Client: The target is a bacterial DUF5615 domain-containing protein: MKFLIDVNASRSLGNWLVNKGYDIAYVSDVNPQMKDETILEWAIREQRVIVTTDNDFEQMIWQQQKSHCGILRLENLPRRERELLLEDVLQYHTQDLLEGKIVIALRNKFRVRNRFD

The starting nanobody, numbered sequentially along its chain, is: EVQLVESGGGLVQPGGSLTLSCAASGSLQSFGMVAWYRQAPGKKRELVAGIVLADYTNYMDSVKGRFTISRDNAKNSVYLQMNSLRAEDTAVYYCAASRTIGSYDGLDYWGQGTLVTVSS

The predicted pose of the binder on its target:
């Protein structure tokens, strides 16, 4: 599974995923100010799950009926807590992401949405 | 195997214009990133301009407003329009590309270069 790390999700989270053996691309390596529409196009081209902390991609997908290859939204928690949350996502929701669903991971719960919601 | 071939270099007076072309031997659409680099004598090679995907462009500061990068996937070509040329623009210009999107430092395919000389 491949990920594209949005700027707001921080580079340290992407590095944590690299250490677990995942294929990671960083928006910040190209341009930290890249527009969300371009990030989504990149993710679709390379079949990457977008990792983010805000709901802008969800709103864009809904409003514009755009395709995607999965979105993981993490609550903006301290670094160690986000790593633990991400570990739980990978353990319990990897298949949801592979199916192109939207996984919203919060401190104490998960919300899973179909890719077309 | 993809090959990139530059053309359009030459001698031009200061203030003049030149269009560089880069022909790809395979489908240019398969590249997520394309770019122009240049290397002046005795200097390090530097990024001049790049395109990510269809039209997300980036330029070095000294060429903004003077140079325009474009790609034409139907013609398998990348272009660099250079206007208001200055002596410091004298360099060998290289076309480069990568299938994956990432840092400009990691482009996989390089042309052989075309010389641009800006001189009276």
């Amino acid at each position: 599974m491949k990920f594209l790390i949005d700027v707001n999700a921080s580079r340290s989270l992407g590095n944590w995923l690299v250490n677990k053996g995942y294929d990671i691309a960083y928006v910040s390596d190209v341009n930290p100010q890249m527009k969300d529409e371009t990030i989504l196009e990149w993710a679709i081209r390379e079949q990457r799950v977008i990792v983010t902390t805000d709901n802008d991609f969800e709103q864009m997908i809904w409003q514009q009926q755009k395709s995607h290859c999965g979105i993981l939204r993490l609550e903006n928690l301290p670094r160690r807590e986000r790593e633990l949350l991400l570990e739980d996502v990978l353990q319990y929701h990897t298949q949801d992401l592979l199916e192109g669903k939207i996984v919203i991971a919060l401190r104490n719960k998960f919300r899973v949405r179909n890719r077309f919601d | 195997e993809v090959q990139l071939v530059e053309s359009g270099g030459g001698l031009v007076q200061p203030g003049g214009s030149l269009t560089l072309s880069c022909a790809a031997s395979g489908s240019l659409q398969s590249f997520g990133m394309v770019a122009w680099y240049r290397q002046a004598p005795g200097k390090k090679r530097e990024l001049v301009a790049g395109i990510v995907l269809a039209d997300y462009t980036n330029y070095m500061d000294s060429v903004k407003g003077r140079f325009t990068i474009s790609r034409d996937n139907a013609k398998n070509s990348v272009y660099l329009q250079m206007n208001s040329l200055r002596a410091e623009d004298t360099a060998v210009y290289y076309c480069a590309a990568s299938r994956t999107i990432g840092s400009y430092d990691g482009l996989d395919y390089w042309g052989q270069g075309t010389l641009v000389t800006v001189s009276s």

Consultant: All structures and binding effects here are computed by a model, not measured.

Client: The first step changes the binder's Gly32 to Glu in CDR1 and Ile101 to Tyr in CDR3. What happens?

Consultant: The pair is predicted to be very harmful. In the parent, meaning the best design so far, Gly32 grazes target Arg45, while Ile101 rests against target Trp42 and makes a backbone hydrogen bond to target Glu46. The variant has no reliable binding pose, and this step cannot separate the two mutations.

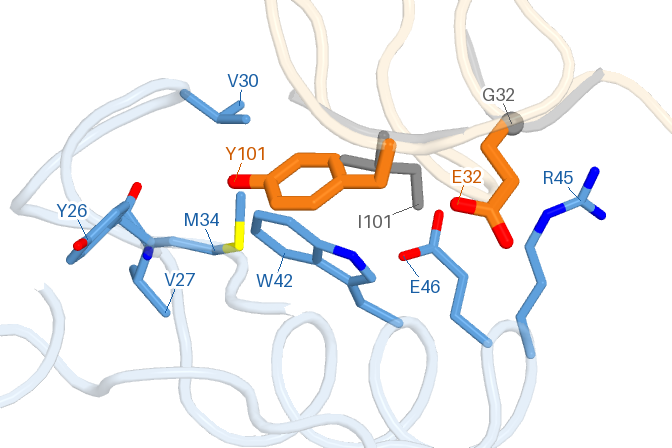
Gly32 to Glu and Ile101 to Tyr are overlaid on the parent's pose near target Trp42, Arg45 and Glu46, with old side chains gray, new ones orange and target residues blue. Dashes in these pictures mark polar contacts in a single prediction; a bond that most other predictions lack is treated as absent in the text.

Client: What about Ile101 to Met alone?

Consultant: That is predicted to be strongly harmful too, and the binder can no longer be placed with confidence. Methionine is hydrophobic but unbranched and flexible, which suggests that hydrophobicity alone is not enough beside target Trp42.

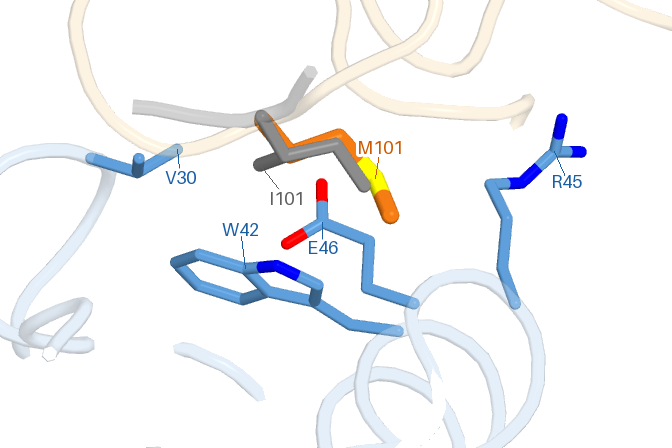
Ile101 to Met is shown with target Val30, Trp42, Arg45 and Glu46.

Client: And Ile101 to Trp?

Consultant: Tryptophan is predicted to be severely harmful. Its broad ring system may not fit where isoleucine meets target Trp42, though without a dependable pose that remains an inference.

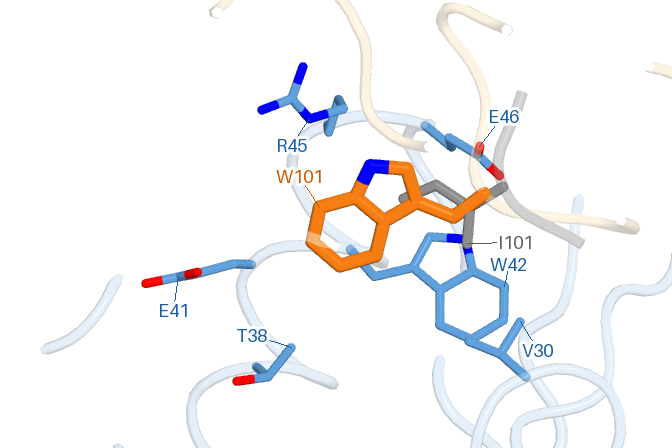
Ile101 to Trp appears among target residues including Glu41, Trp42 and Glu46.

Client: How does Ile101 to Val fare?

Consultant: Though it removes just one carbon, it is predicted to be very harmful, and no convincing pose emerges. Valine keeps the branching but has less reach toward target Trp42. With larger and smaller residues both losing, the site seems to need a particular shape.

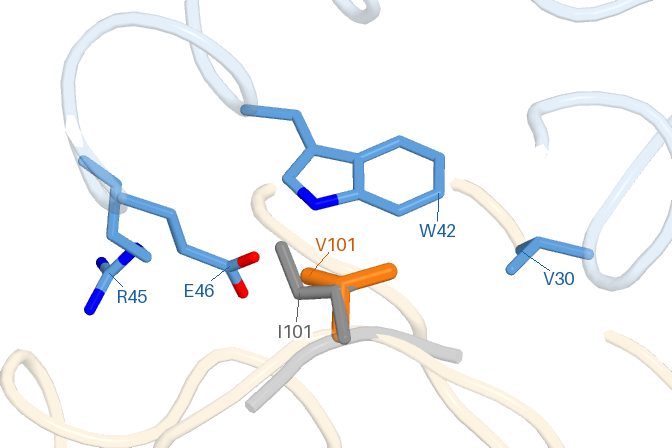
Ile101 to Val is drawn beside target Val30, Trp42 and Glu46.

Client: Next door in CDR3, what does Thr100 to Arg do?

Consultant: It is predicted to be helpful, and Arg100 joins the parent. Threonine only brushes target Glu46, whereas the long, positive arginine forms a salt bridge with target Asp23 and a hydrogen bond to the backbone of target Ile24. These gains apparently outweigh the nearby positive charge of target Arg48 and the loss of a backbone hydrogen bond from binder Arg99 to target Arg45.

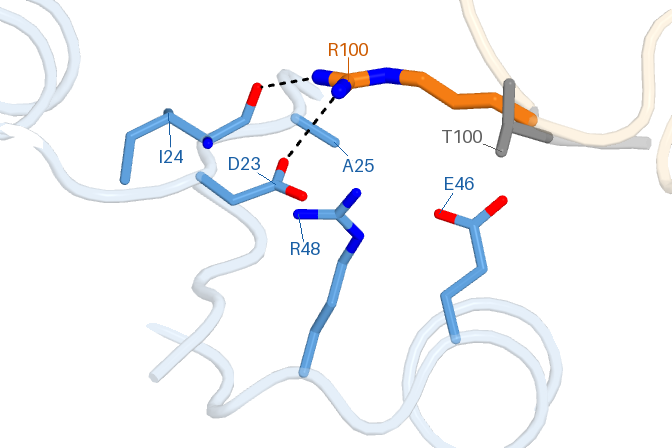
Thr100 to Arg is shown with target Asp23, Ile24, Glu46 and Arg48.

Client: In CDR2, what comes of Val52 to Lys with Tyr56 to Arg?

Consultant: Together they are predicted to be highly harmful, leaving no trustworthy pose. In the parent, Val52 lightly touches target Val30, and Tyr56 lies against target Asn31, Met34 and Thr38, hydrogen bonding to that asparagine. Two long, positive side chains may suit this uncharged patch poorly, but neither can be blamed individually.

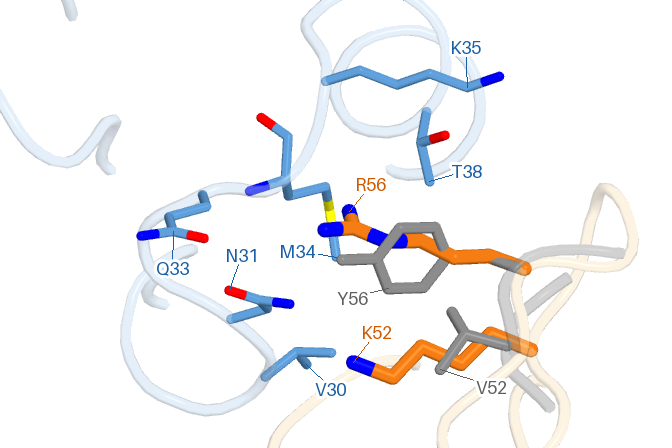
Val52 to Lys and Tyr56 to Arg are overlaid on the parent's pose near target Val30, Asn31, Met34 and Thr38.

Client: What does Gly32 to Glu do by itself?

Consultant: Even alone, it is predicted to be very harmful. Glutamate might seem a natural partner for nearby target Arg45, yet the model finds no credible pose. Perhaps the loop has little room for a side chain here, or needs glycine's backbone freedom.

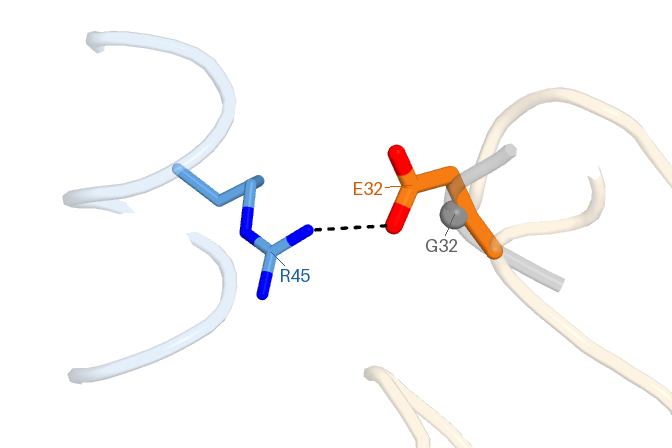
Gly32 to Glu is drawn beside target Arg45.

Client: And Tyr56 to Glu?

Consultant: This mutation is predicted to be helpful, so Glu56 is carried forward with Arg100. Glutamate keeps the hydrogen bond to target Asn31 and the contact with target Met34 and Thr38, although it no longer nestles against the asparagine. The ring appears dispensable, but the contacts do not explain the gain.

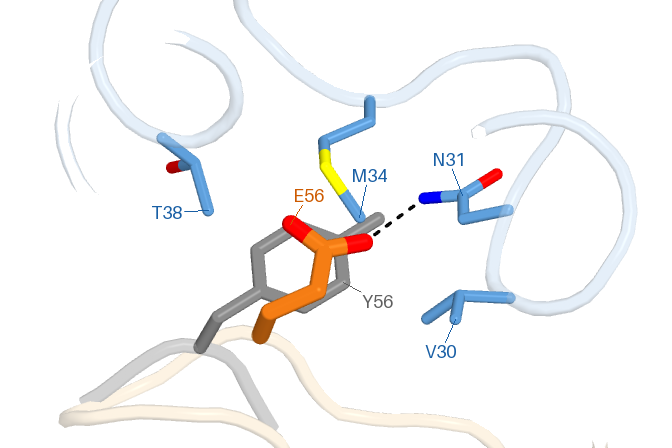
Tyr56 to Glu appears with target Asn31, Met34 and Thr38.

Client: Suppose the step is Glu56 to Phe plus Ile101 to His.

Consultant: That combination is predicted to be strongly harmful, with no reliable pose. Phenylalanine cannot supply a side-chain hydrogen bond to target Asn31, and histidine replaces the isoleucine on target Trp42 with a polar ring. Earlier steps make position 101 a suspect, but this one does not isolate it.

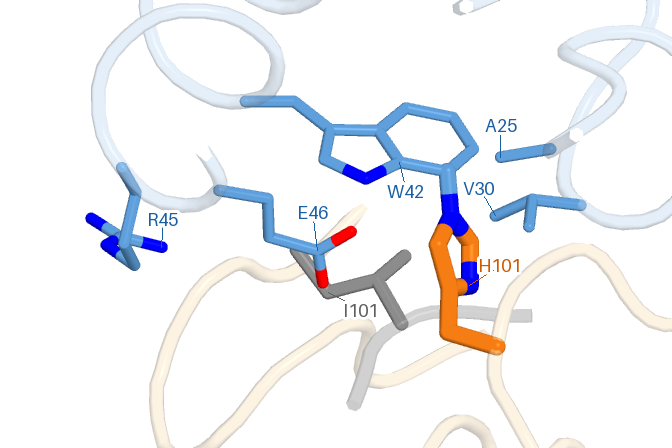
Ile101 to His is shown near target Val30, Trp42 and Glu46.

Client: How about Ser30 to Trp in CDR1 with Tyr104 to Lys in CDR3?

Consultant: The prediction is that they are harmful. Trp30 keeps serine's backbone hydrogen bond to target Arg45, while Lys104 has no stable contact where tyrosine skims target Asp29. Elsewhere, binder Met33, Val52 and Glu56 gain interactions with target Val30, Met34 and Thr38, respectively, so the contacts do not readily explain the decline.

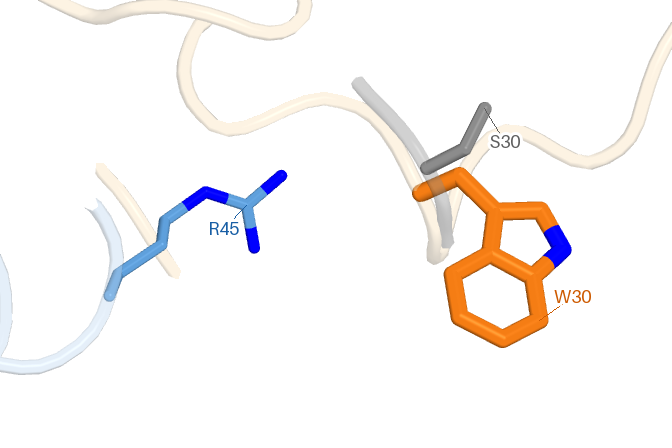
Ser30 to Trp is drawn next to target Arg45.

Client: What is the effect of Gly32 to Trp?

Consultant: It is predicted to be severely harmful. The ring settles against target Arg45 and Glu46, and other contacts appear, including a salt bridge from binder Asp55 to target Lys35. However, binder Ser30 loses its backbone hydrogen bond to target Arg45, and Arg100 loses its salt bridge to target Asp23. The added bulk may shift the binder away from more valuable interactions.

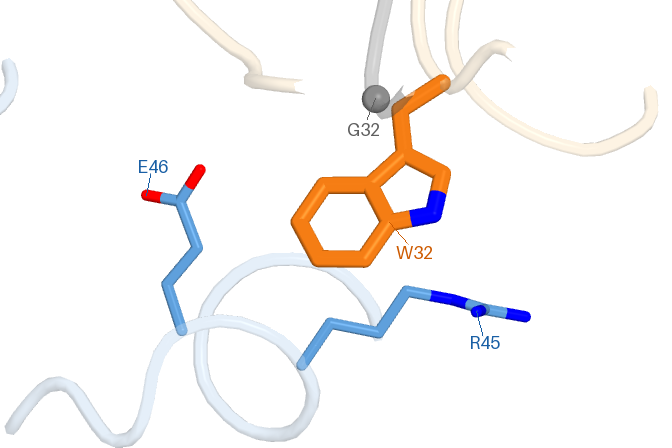
Gly32 to Trp appears with target Arg45 and Glu46.

Client: And Ile101 to Lys?

Consultant: Lysine is predicted to be very harmful, and the binder's placement becomes uncertain. Although target Glu46 offers an opposite charge, a flexible, charged chain probably cannot reproduce isoleucine's fit against target Trp42.

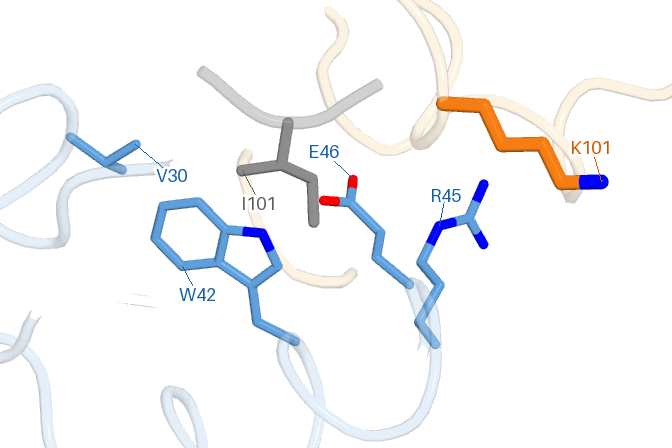
Ile101 to Lys is overlaid on the parent's pose near target Trp42 and Glu46.

Client: Further along CDR3, what about Ser103 to Tyr?

Consultant: A strongly harmful effect is predicted. Serine already sits against target Asp29, and tyrosine keeps that contact while adding hydrogen bonds to target Arg11 and Asp29. The contacts do not account for the result, though the large ring might strain the loop.

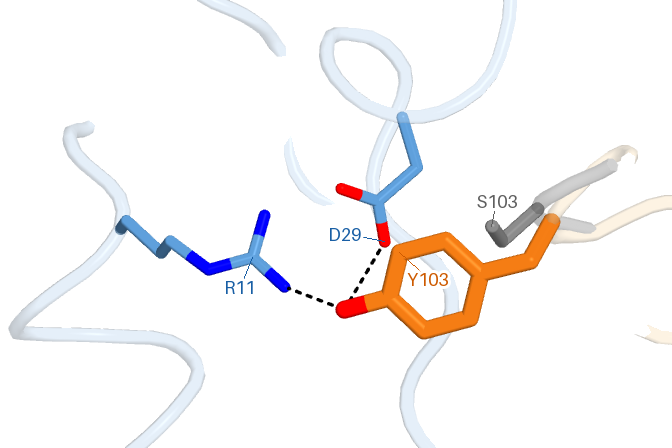
Ser103 to Tyr is shown with target Arg11 and Asp29.

Client: What happens with Glu56 to Phe and Ser103 to Thr?

Consultant: This step is predicted to be harmful. Phe56 lies against target Asn31, Met34 and Thr38 but lacks glutamate's hydrogen bond to that asparagine, although binder Asn58 gains one. Thr103 touches target Asp29 as serine does. Losing the polar group at 56 may matter, but threonine could also contribute.

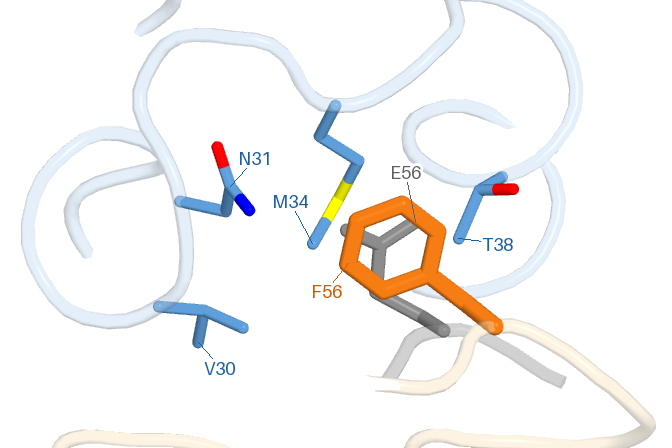
Glu56 to Phe is drawn with target Asn31, Met34 and Thr38.

Client: And Gly102 to His together with Ser103 to Tyr?

Consultant: They are predicted to be highly harmful. Gly102 lightly touches target Asp29, Val30 and Trp42, whereas histidine grazes only the valine. Tyr103 hydrogen bonds to target Asp29, and binder Asp55 and Glu56 gain polar contacts with target Lys35 and Thr38, so the contacts offer little explanation. Since Tyr103 is very unfavorable alone, histidine's share is unclear.

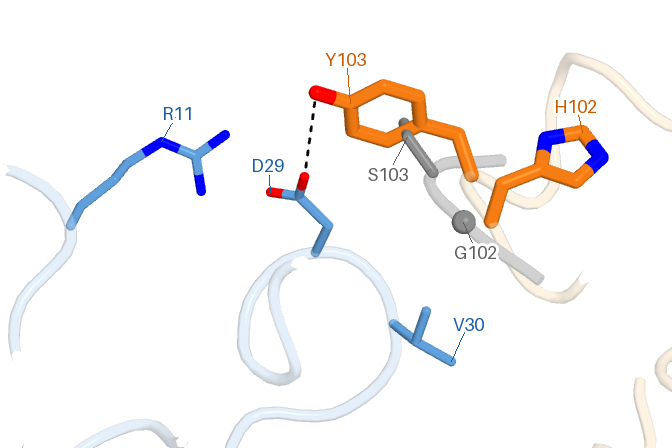
Gly102 to His and Ser103 to Tyr appear with target Arg11, Asp29 and Val30.

Client: How does Glu56 to Asp fare alongside Arg99 to Asn in CDR3?

Consultant: The pair is predicted to be helpful, and both mutations enter the parent. The shorter Asp56 keeps the hydrogen bond to target Asn31 and the contact with target Met34, and now fits against that asparagine instead of target Thr38. Asn99, like the arginine, only skims target Arg45 and Glu46. A snugger fit at 56 or less positive charge near target Arg45 could be responsible, but neither is isolated.

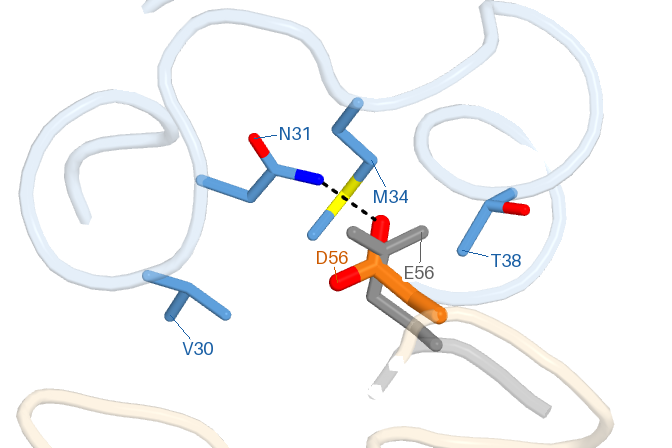
Glu56 to Asp is shown with target Asn31, Met34 and Thr38.

Client: From that parent, what does Asp56 to Phe do?

Consultant: Phenylalanine is predicted to be harmful. It covers target Asn31, Met34 and Thr38 but gives up the hydrogen bond to the asparagine. Binder Gln29 also loses a backbone hydrogen bond to target Arg45, and binder Met33 replaces Val52 against target Val30. This suggests that polar character at 56 matters more than extra surface.

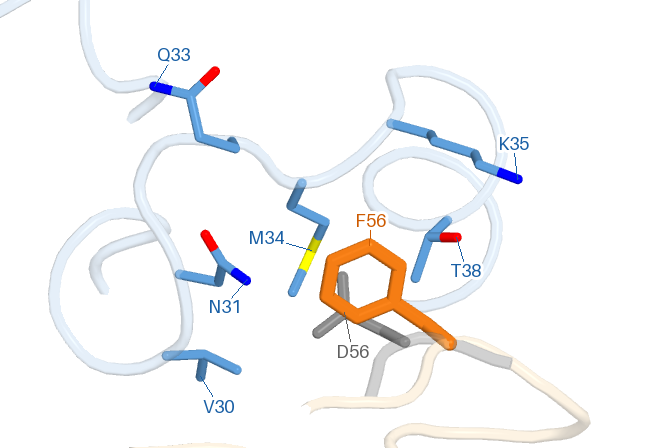
Asp56 to Phe is drawn among target residues including Asn31, Met34 and Thr38.

Client: What about Ile101 to Leu?

Consultant: Even this isomer is predicted to be very harmful. Leucine retains the contact with target Trp42 and the backbone hydrogen bond to target Glu46, but binder Gln29 loses its backbone bond to target Arg45. Moving the branch may disturb the fit, though such a small contact change hardly explains so large a drop.

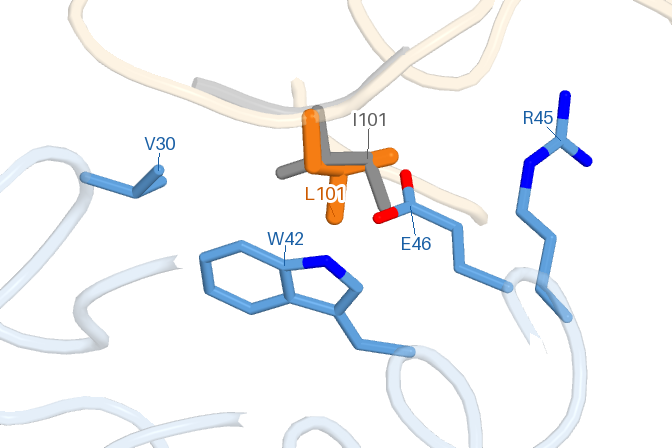
Ile101 to Leu appears with target Trp42, Arg45 and Glu46.

Client: Which design comes out best overall?

Consultant: The one carrying Tyr56 to Asp, Arg99 to Asn and Thr100 to Arg, which is predicted to be far better than the start and has a confidently modelled interface: EVQLVESGGGLVQPGGSLTLSCAASGSLQSFGMVAWYRQAPGKKRELVAGIVLADDTNYMDSVKGRFTISRDNAKNSVYLQMNSLRAEDTAVYYCAASNRIGSYDGLDYWGQGTLVTVSS

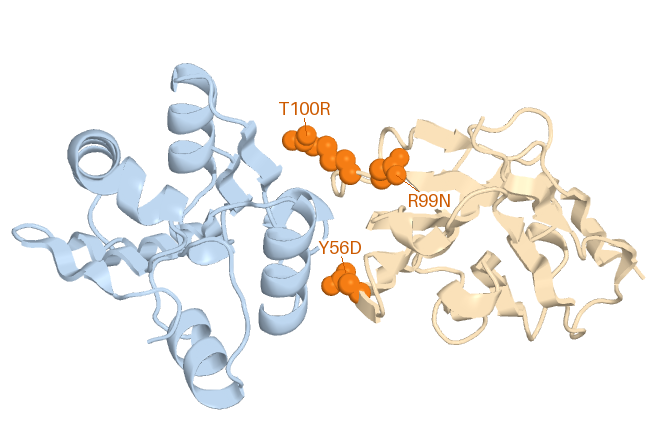
The whole final complex shows the target in pale blue and the binder in pale orange, with side chains that differ from the start as orange spheres.

Client: So what does this target want from a binder?

Consultant: The predictions favor isoleucine at binder position 101, set against target Trp42 with a backbone hydrogen bond to target Glu46. Beside it they favor Arg100, long and positive enough to pair with target Asp23. At 56 they prefer an acidic side chain that hydrogen bonds to target Asn31 and touches target Met34, with aspartate best when accompanied by binder Asn99.

Around these, binder Val52 provides nonpolar contact with target Val30, and Leu53 with target Glu41 and Trp42. Binder Gln29 and Ser30 hold target Arg45 through backbone hydrogen bonds.

The predictions argue against replacing binder Ile101 or Gly32, against phenylalanine at 56 or tyrosine at 103, and against positive charges at 52 and 56 together. They favor close fit and well-placed polar groups over bulk that merely adds contacts.